# Substitutions in a minibinder against an Actinomycetes nucleotidyltransferase

Target, a nucleotidyltransferase from Actinomycetes (possibly a single domain): MPESQIRRVPHDLSSTNPELVVRAAAPTLIQLAEERGFTRLAVFSSVARHQARIDSDVDLLVEAPPGTGIRELLALQELFSTVMGRPVDLVTYGGLKPCLDDVRGEAVLL

Starting binder: MTEEEEEELEEFFDYLLPRMEDRVRRRLRNGESKADAASDRLFRFFLQFESFSGFTPSNLPPGLKRFLERFFDFIRSQ

Folding the sequences together gives this model.
């Protein structure tokens, strides 16, 4: 079955720089989040600092709607990990303590 | 704390523990020390746990102690 130009997506996302993968996946990640009532999706840590290596973790921040439970958060994290082809660490803005203001300051909205 | 909340936390711990172990193994393969890999993973765990659960260190559920013992047993075995 011949592959057309339409299928230019990398076959092994885990071997692609995670900053590039995040940029390519951002519309999909945003859509998945918004469908579930989550907003303000952002990256932080190494991807936000443009210091990500092939083996860097992907760290995402999100605003959870009121009443969101652990099951919903884990389900979204797994979905993001599937889309990204690598583990994703999901954190909520409401869970950040004031001593972690650096995390908020470095966050880049997608 | 309700029985449903306890069950939800147990699901969270059971979901996380093998993933935390895998992340530590990867960091050890990359040459990081056992102490550094464990510390990084625990920092991220507490960031997520507090973010997801709303619990604070002052009133920790019983399941958390067992979970941490399992994680430290894993670390010692490496």

All structures and outcomes were computed, and none was measured by experiment.

## Step 1: E8V, F12I, N30H, S51Q

Binder E8 contacted target I70 and R71, F12 lay against I70 and L74, and N30 and S51 hydrogen-bonded to D55 and T92, respectively. Of the two designs, the predicted better binder was the parent, here the starting sequence. The variant could not be placed reliably, and no single substitution could be blamed.

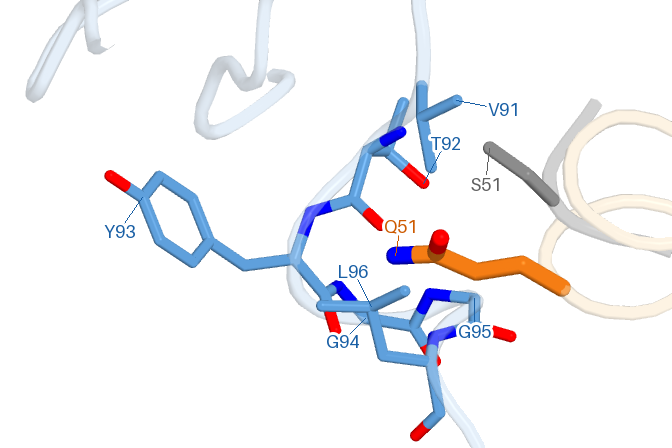
S51Q overlaid on the parent's pose near target V91, T92 and G95, with the old side chain gray, the new one orange and target residues blue. Throughout, dashed lines are the polar contacts of just the one model drawn; the description keeps to bonds found in a majority of the models.

## Step 2: E8S, R27M, F43V, L47F

Binder E8 and R27 formed salt bridges with target R71 and D57, respectively; F43 grazed L100, and L47 rested on V91 and L100. The prediction was a regression from the parent. No dependable pose emerged, leaving lost charges and reshaped nonpolar side chains as possible causes.

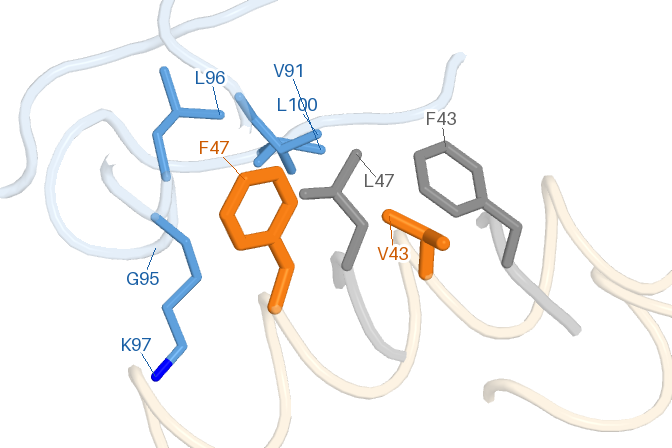
L47F and F43V near target V91, L96 and L100.

## Step 3: F12L

Binder F12, in the first helix, lay against target I70 and L74. With leucine there, predicted binding went up, and this variant became the parent. L12 kept I70 while binder L16 took up L74, although binder E11 and Y15 lost their links to target R71 and E78. The smaller side chain may have let the helix settle better against this nonpolar patch.

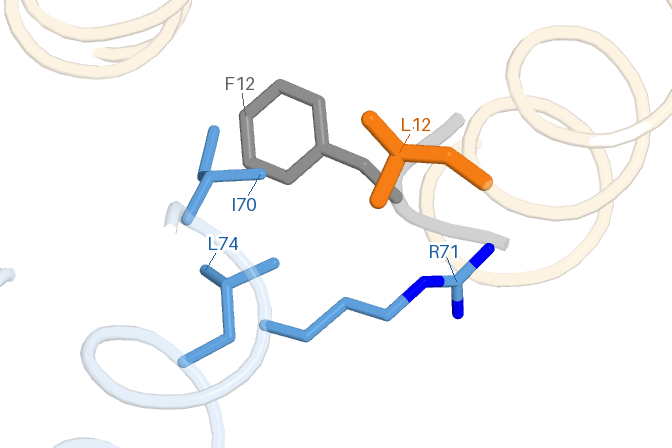
F12L beside target I70, R71 and L74.

## Step 4: L16T, R41L, F49Y, F52Y

Binder L16 touched target L74, R41 paired with D57 and D89, F49 brushed I70, and F52 contacted T68, G69, I70, L73 and T92. The variant was predicted to bind about as well as the parent, which was retained.

The pose shifted. Binder T16 and Y49 made no lasting contact and L41 only skimmed target D57, but Y52 hydrogen-bonded to the backbone of target L90. Gains and losses may have cancelled.

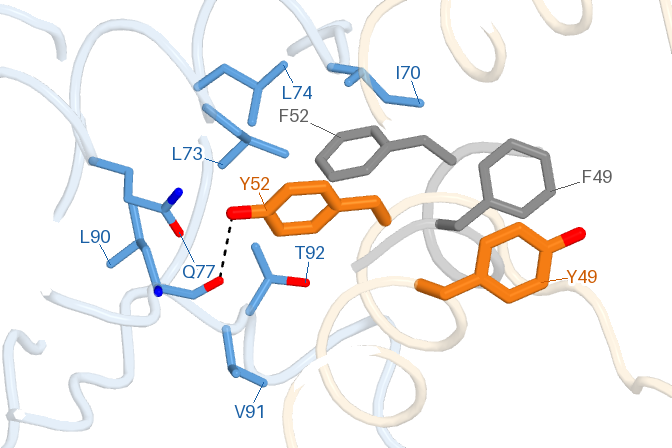
F52Y and F49Y near target I70, L73 and L90.

## Step 5: L16I

Binder L16 rested against target L74. For L16I, predicted binding was steady, and the parent stayed. Isoleucine made the same contact, suggesting that this spot accepted either branched shape.

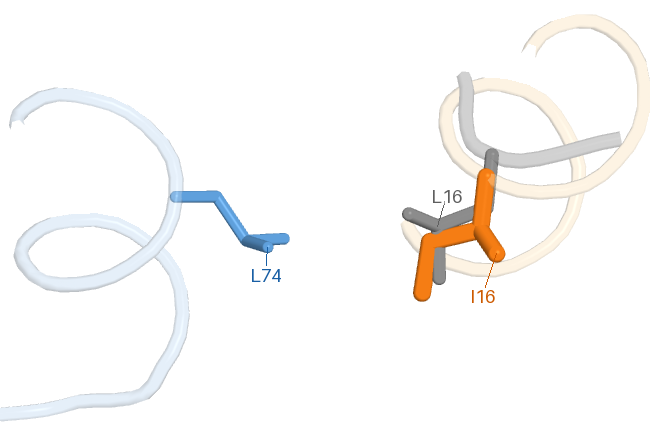
L16I beside target L74.

## Step 6: R23S

Binder R23, in the first helix, formed salt bridges with target D57 and D89 and leaned on P87. Between parent and variant, the predicted better binder was the parent. S23 hardly reached D57, and binder R26 and N30 lost contacts with target D55. Serine probably lacked both the length and the charge for this acidic surface.

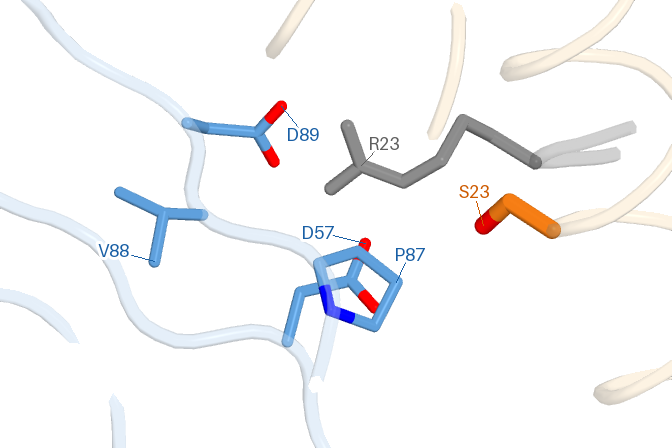
R23S near target D57, P87 and D89.

## Step 7: L12K, R44Q, Q48H, F52V

Binder L12 touched target I70, R44 paired with D59, Q48 hydrogen-bonded to Q77 and the L90 backbone, and F52 covered the patch around I70 and L73. The computed result was a large regression from the parent, and the model found no trustworthy pose. With nonpolar, charged and hydrogen-bonding positions changed together, the cause could not be isolated.

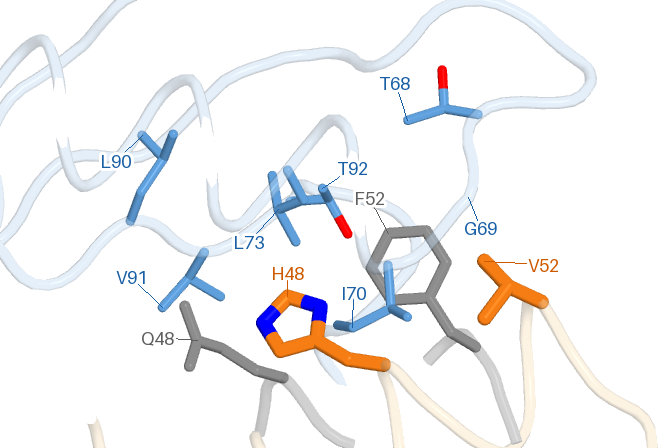
F52V and Q48H near target I70, L73, L90 and T92.

## Step 8: E50P

Binder E50, in the second helix, formed a salt bridge with target K97. With proline in its place, predicted binding went down, so the parent stayed. P50 sat against target G95, and binder F52 lost target T68 and G69. Losing the charge may have mattered, and proline, which lacks a backbone NH, may also have strained the helix.

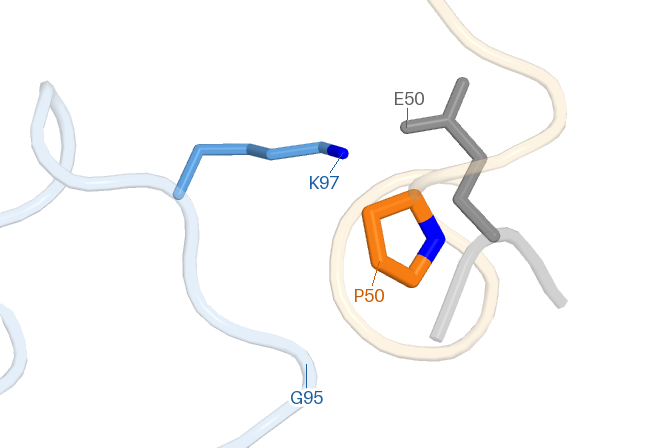
E50P beside target G95 and K97.

## Step 9: F43Y, L47M, Q48N, F49W

Binder F43 contacted target L100, L47 met V91, Q48 hydrogen-bonded to Q77 and the L90 backbone, and F49 just reached I70. The variant was expected to bind far less avidly than the parent and was dropped. Its placement was uncertain. Asparagine may have been too short for the glutamine's bonds, but that substitution was not tested alone.

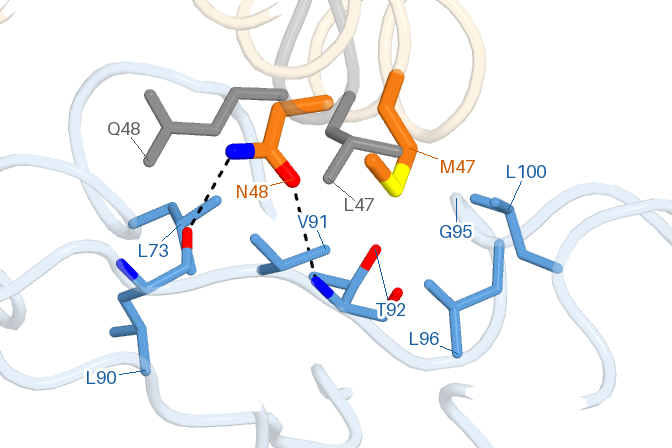
Q48N and L47M near target L90, V91 and L100.

## Step 10: R44N

Binder R44, in the second helix, formed a salt bridge with target D59 and lay against D89. For R44N, predicted binding was much lower, and the parent was kept. This substitution alone left no credible pose, suggesting that a long, positive side chain reaching the target's aspartates anchored the complex.

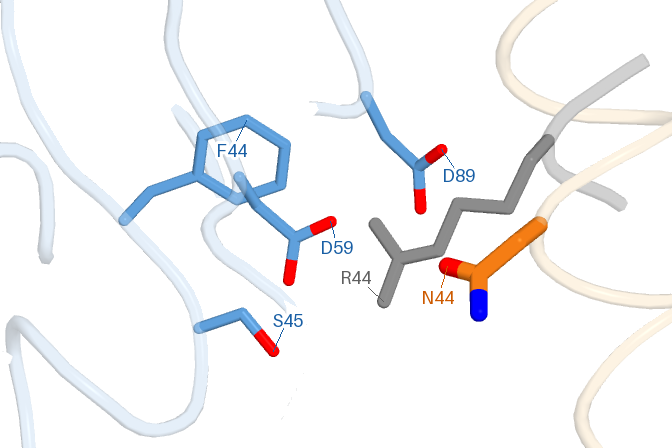
R44N near target F44, S45, D59 and D89.

## Step 11: R27F

Binder R27 only grazed target D57 in this parent. Of the two, the parent was predicted to bind better. F27 found no stable partner, and binder L16, N30 and F43 lost contacts, although E8 and E11 gained salt bridges to target R71. Even a loosely placed positive charge may have helped near this acidic loop.

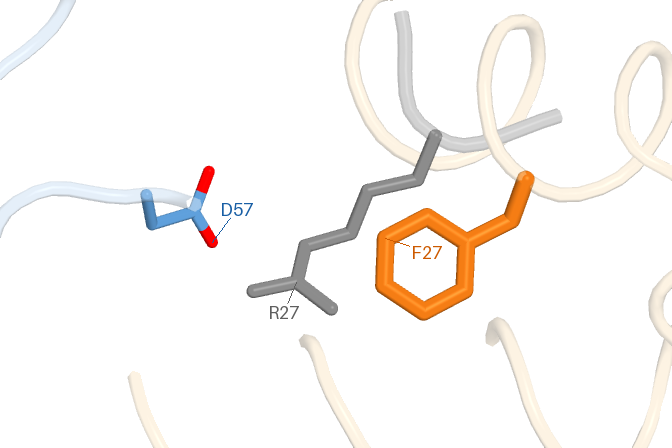
R27F near target D57.

## Step 12: L47H

Binder L47, in the second helix, rested on target V91. The prediction for L47H was a steep regression from the parent, which was retained. The variant had no well-defined pose. A flat, polar imidazole probably suited this nonpolar surface less well than leucine did.

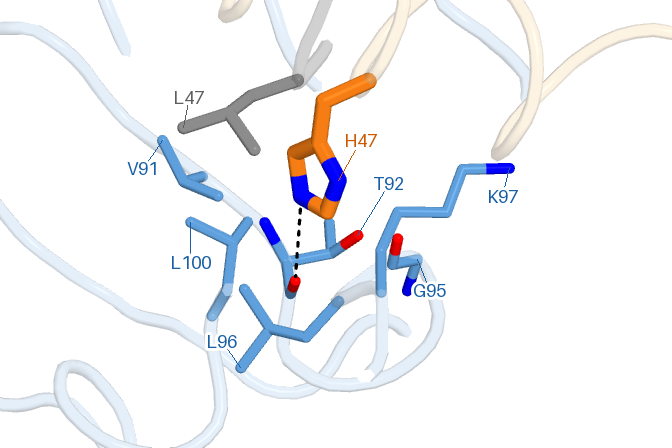
L47H near target V91, L96 and L100.

## Step 13: D22E, F52Y, S53T, T56S

Binder F52 contacted target T68, G69, I70, L73 and T92, while binder D22, S53 and T56 had no lasting partners. With these substitutions, predicted binding went up, and the variant became the parent.

Binder Y52 nestled against target I70, L73, L74 and L90 and hydrogen-bonded to the L90 backbone. Binder T53 brushed I70, while E22 and S56 stayed unengaged. Binder E11, L12 and Y15 also regained links to target R71, L74 and E78, respectively.

Tyrosine was a plausible contributor, since it adds a hydroxyl while keeping the ring. It was never isolated, however, and had brought no net gain with different companions in step 4.

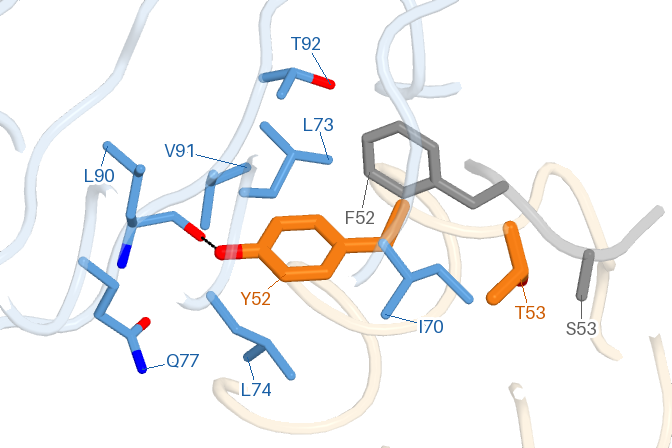
F52Y and S53T near target I70, L73, L74 and L90.

## Step 14: E8D, L9I, R26M, Y52P

Binder E8 touched target I70, L9 skimmed it, R26 lightly met D55 and S56, and Y52 occupied the site beside L73 and L90. The variant was expected to bind much less avidly than the parent and was set aside. It could not be docked convincingly. Proline removed the ring and hydroxyl and may have distorted the helix, though the other substitutions could have contributed.

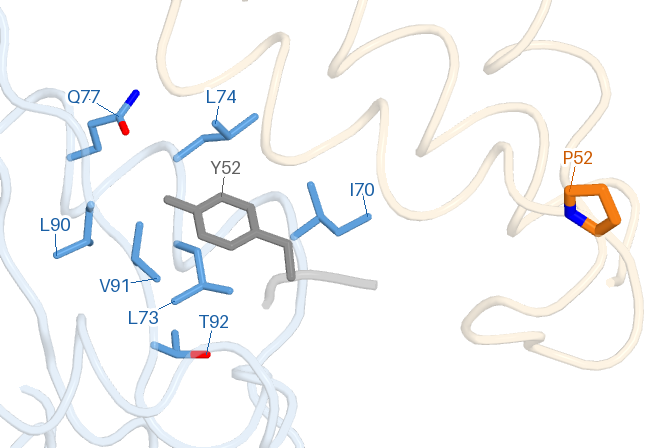
Y52P overlaid on the parent's pose near target L73, L74 and L90.

## Step 15: R23M

Binder R23 paired with target D57 and D89 and lay along P87. For R23M, predicted binding was lower, so the parent stayed. Methionine kept the P87 contact but could form no salt bridges. Together with R23S, this suggested that the position needed charge, and that length alone was not enough.

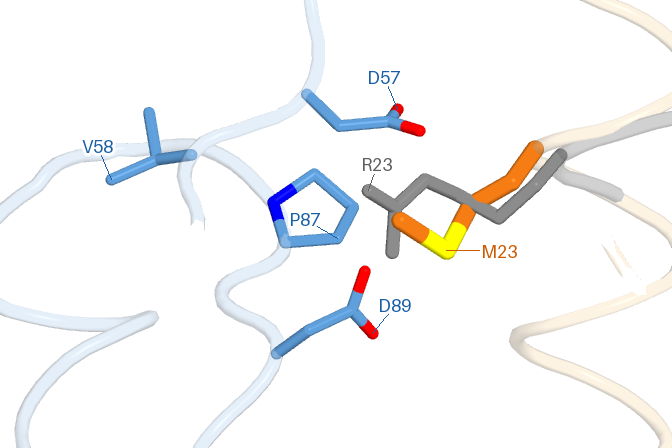
R23M near target D57, P87 and D89.

## Step 16: E50I

Binder E50 made only glancing contact with target G95 and K97 in this parent. The predicted better binder of the pair was the parent, by a wide margin, and the variant had no reliable pose. Such light contacts did not explain so large a loss. As with proline, lost attraction to K97 or a less favorable helix residue may have played a part.

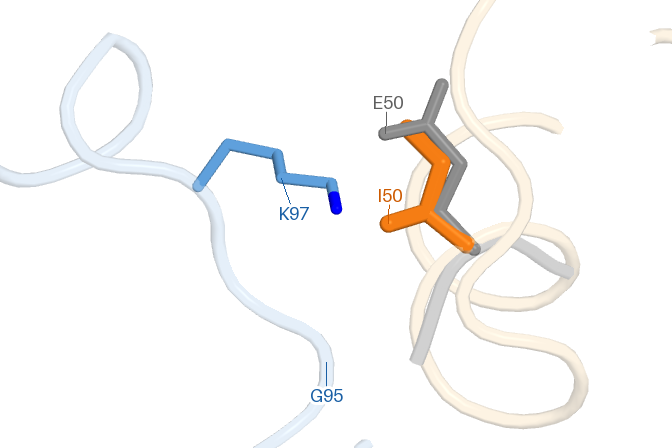
E50I beside target G95 and K97.

## Step 17: L12A, R23Q, E50R, Y52K

Binder L12 lay against target I70 and L74, R23 paired with D57 and D89, E50 sat near K97, and Y52 bonded to the L90 backbone. The computed outcome was a large regression from the parent, with no settled pose. Losses at positions 23 and 50 would have matched the earlier single substitutions, but the effects could not be separated.

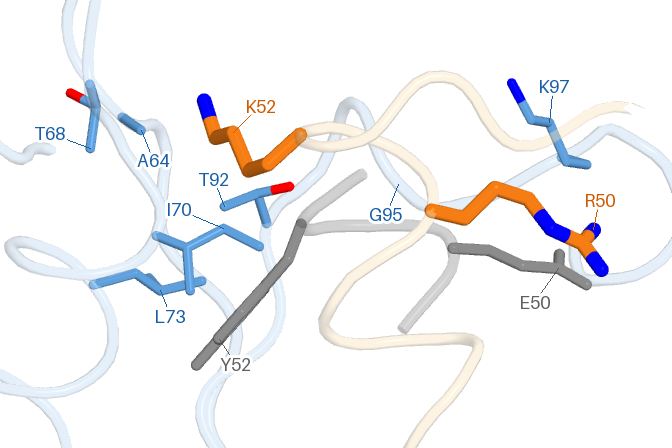
Y52K and E50R near target I70, L73, T92 and K97.

## Step 18: E11V

Binder E11, in the first helix, formed a salt bridge with target R71. With valine there, predicted binding went up, and the variant was carried forward. V11 lay against R71, and binder Y52 gained contact with target T92. Valine may have suited the arginine's hydrocarbon stem, while binder E7 and E8 paired with its charged tip.

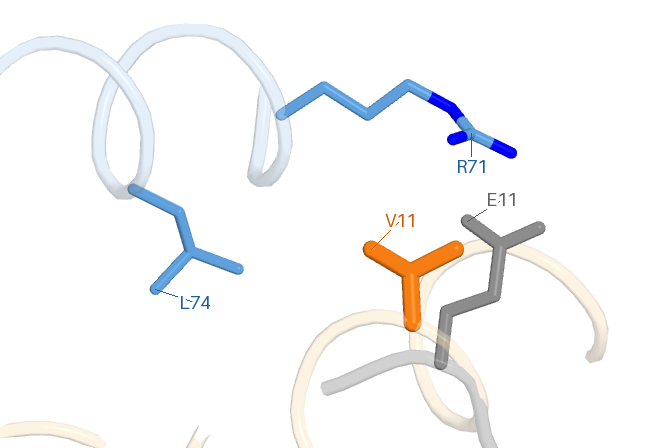
E11V beside target R71 and L74.

## The resulting design

The best design carried E11V, F12L, D22E, F52Y, S53T and T56S. Its modelled interface was confident, and its predicted binding was far better than that of the start.

Final binder: MTEEEEEELEVLFDYLLPRMEERVRRRLRNGESKADAASDRLFRFFLQFESYTGFSPSNLPPGLKRFLERFFDFIRSQ

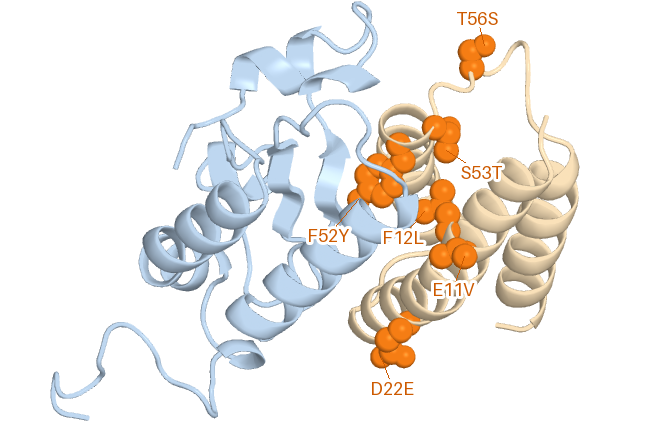
The final complex, with the target pale blue, the binder pale orange and side chains that differ from the start shown as orange spheres.

## What the predictions favored

The predictions favored positive charge facing target D57, D59 and D89, especially arginine at binder positions 44 and 23. Arginine also did better than phenylalanine at 27. Binder R41 joined this network, but was replaced in one variant without a net predicted loss.

Nonpolar surfaces favored aliphatic side chains: leucine at binder 12 against target I70 and L74, valine at 11 against R71, and leucine at 47, which ended against target F44, L100 and V103. Binder position 16 accepted leucine or isoleucine.

Every retained design had an aromatic ring at binder 52, with tyrosine adding a hydrogen bond to the target's L90 backbone. Binder Q48 and S51 bonded to target Q77, L90 and T92, and Y15 and R19 to E78, though none was tested alone.

The predictions argued against neutralizing binder R23 or R44, placing histidine at 47, or replacing E50 with proline or isoleucine, even where that glutamate appeared to touch little.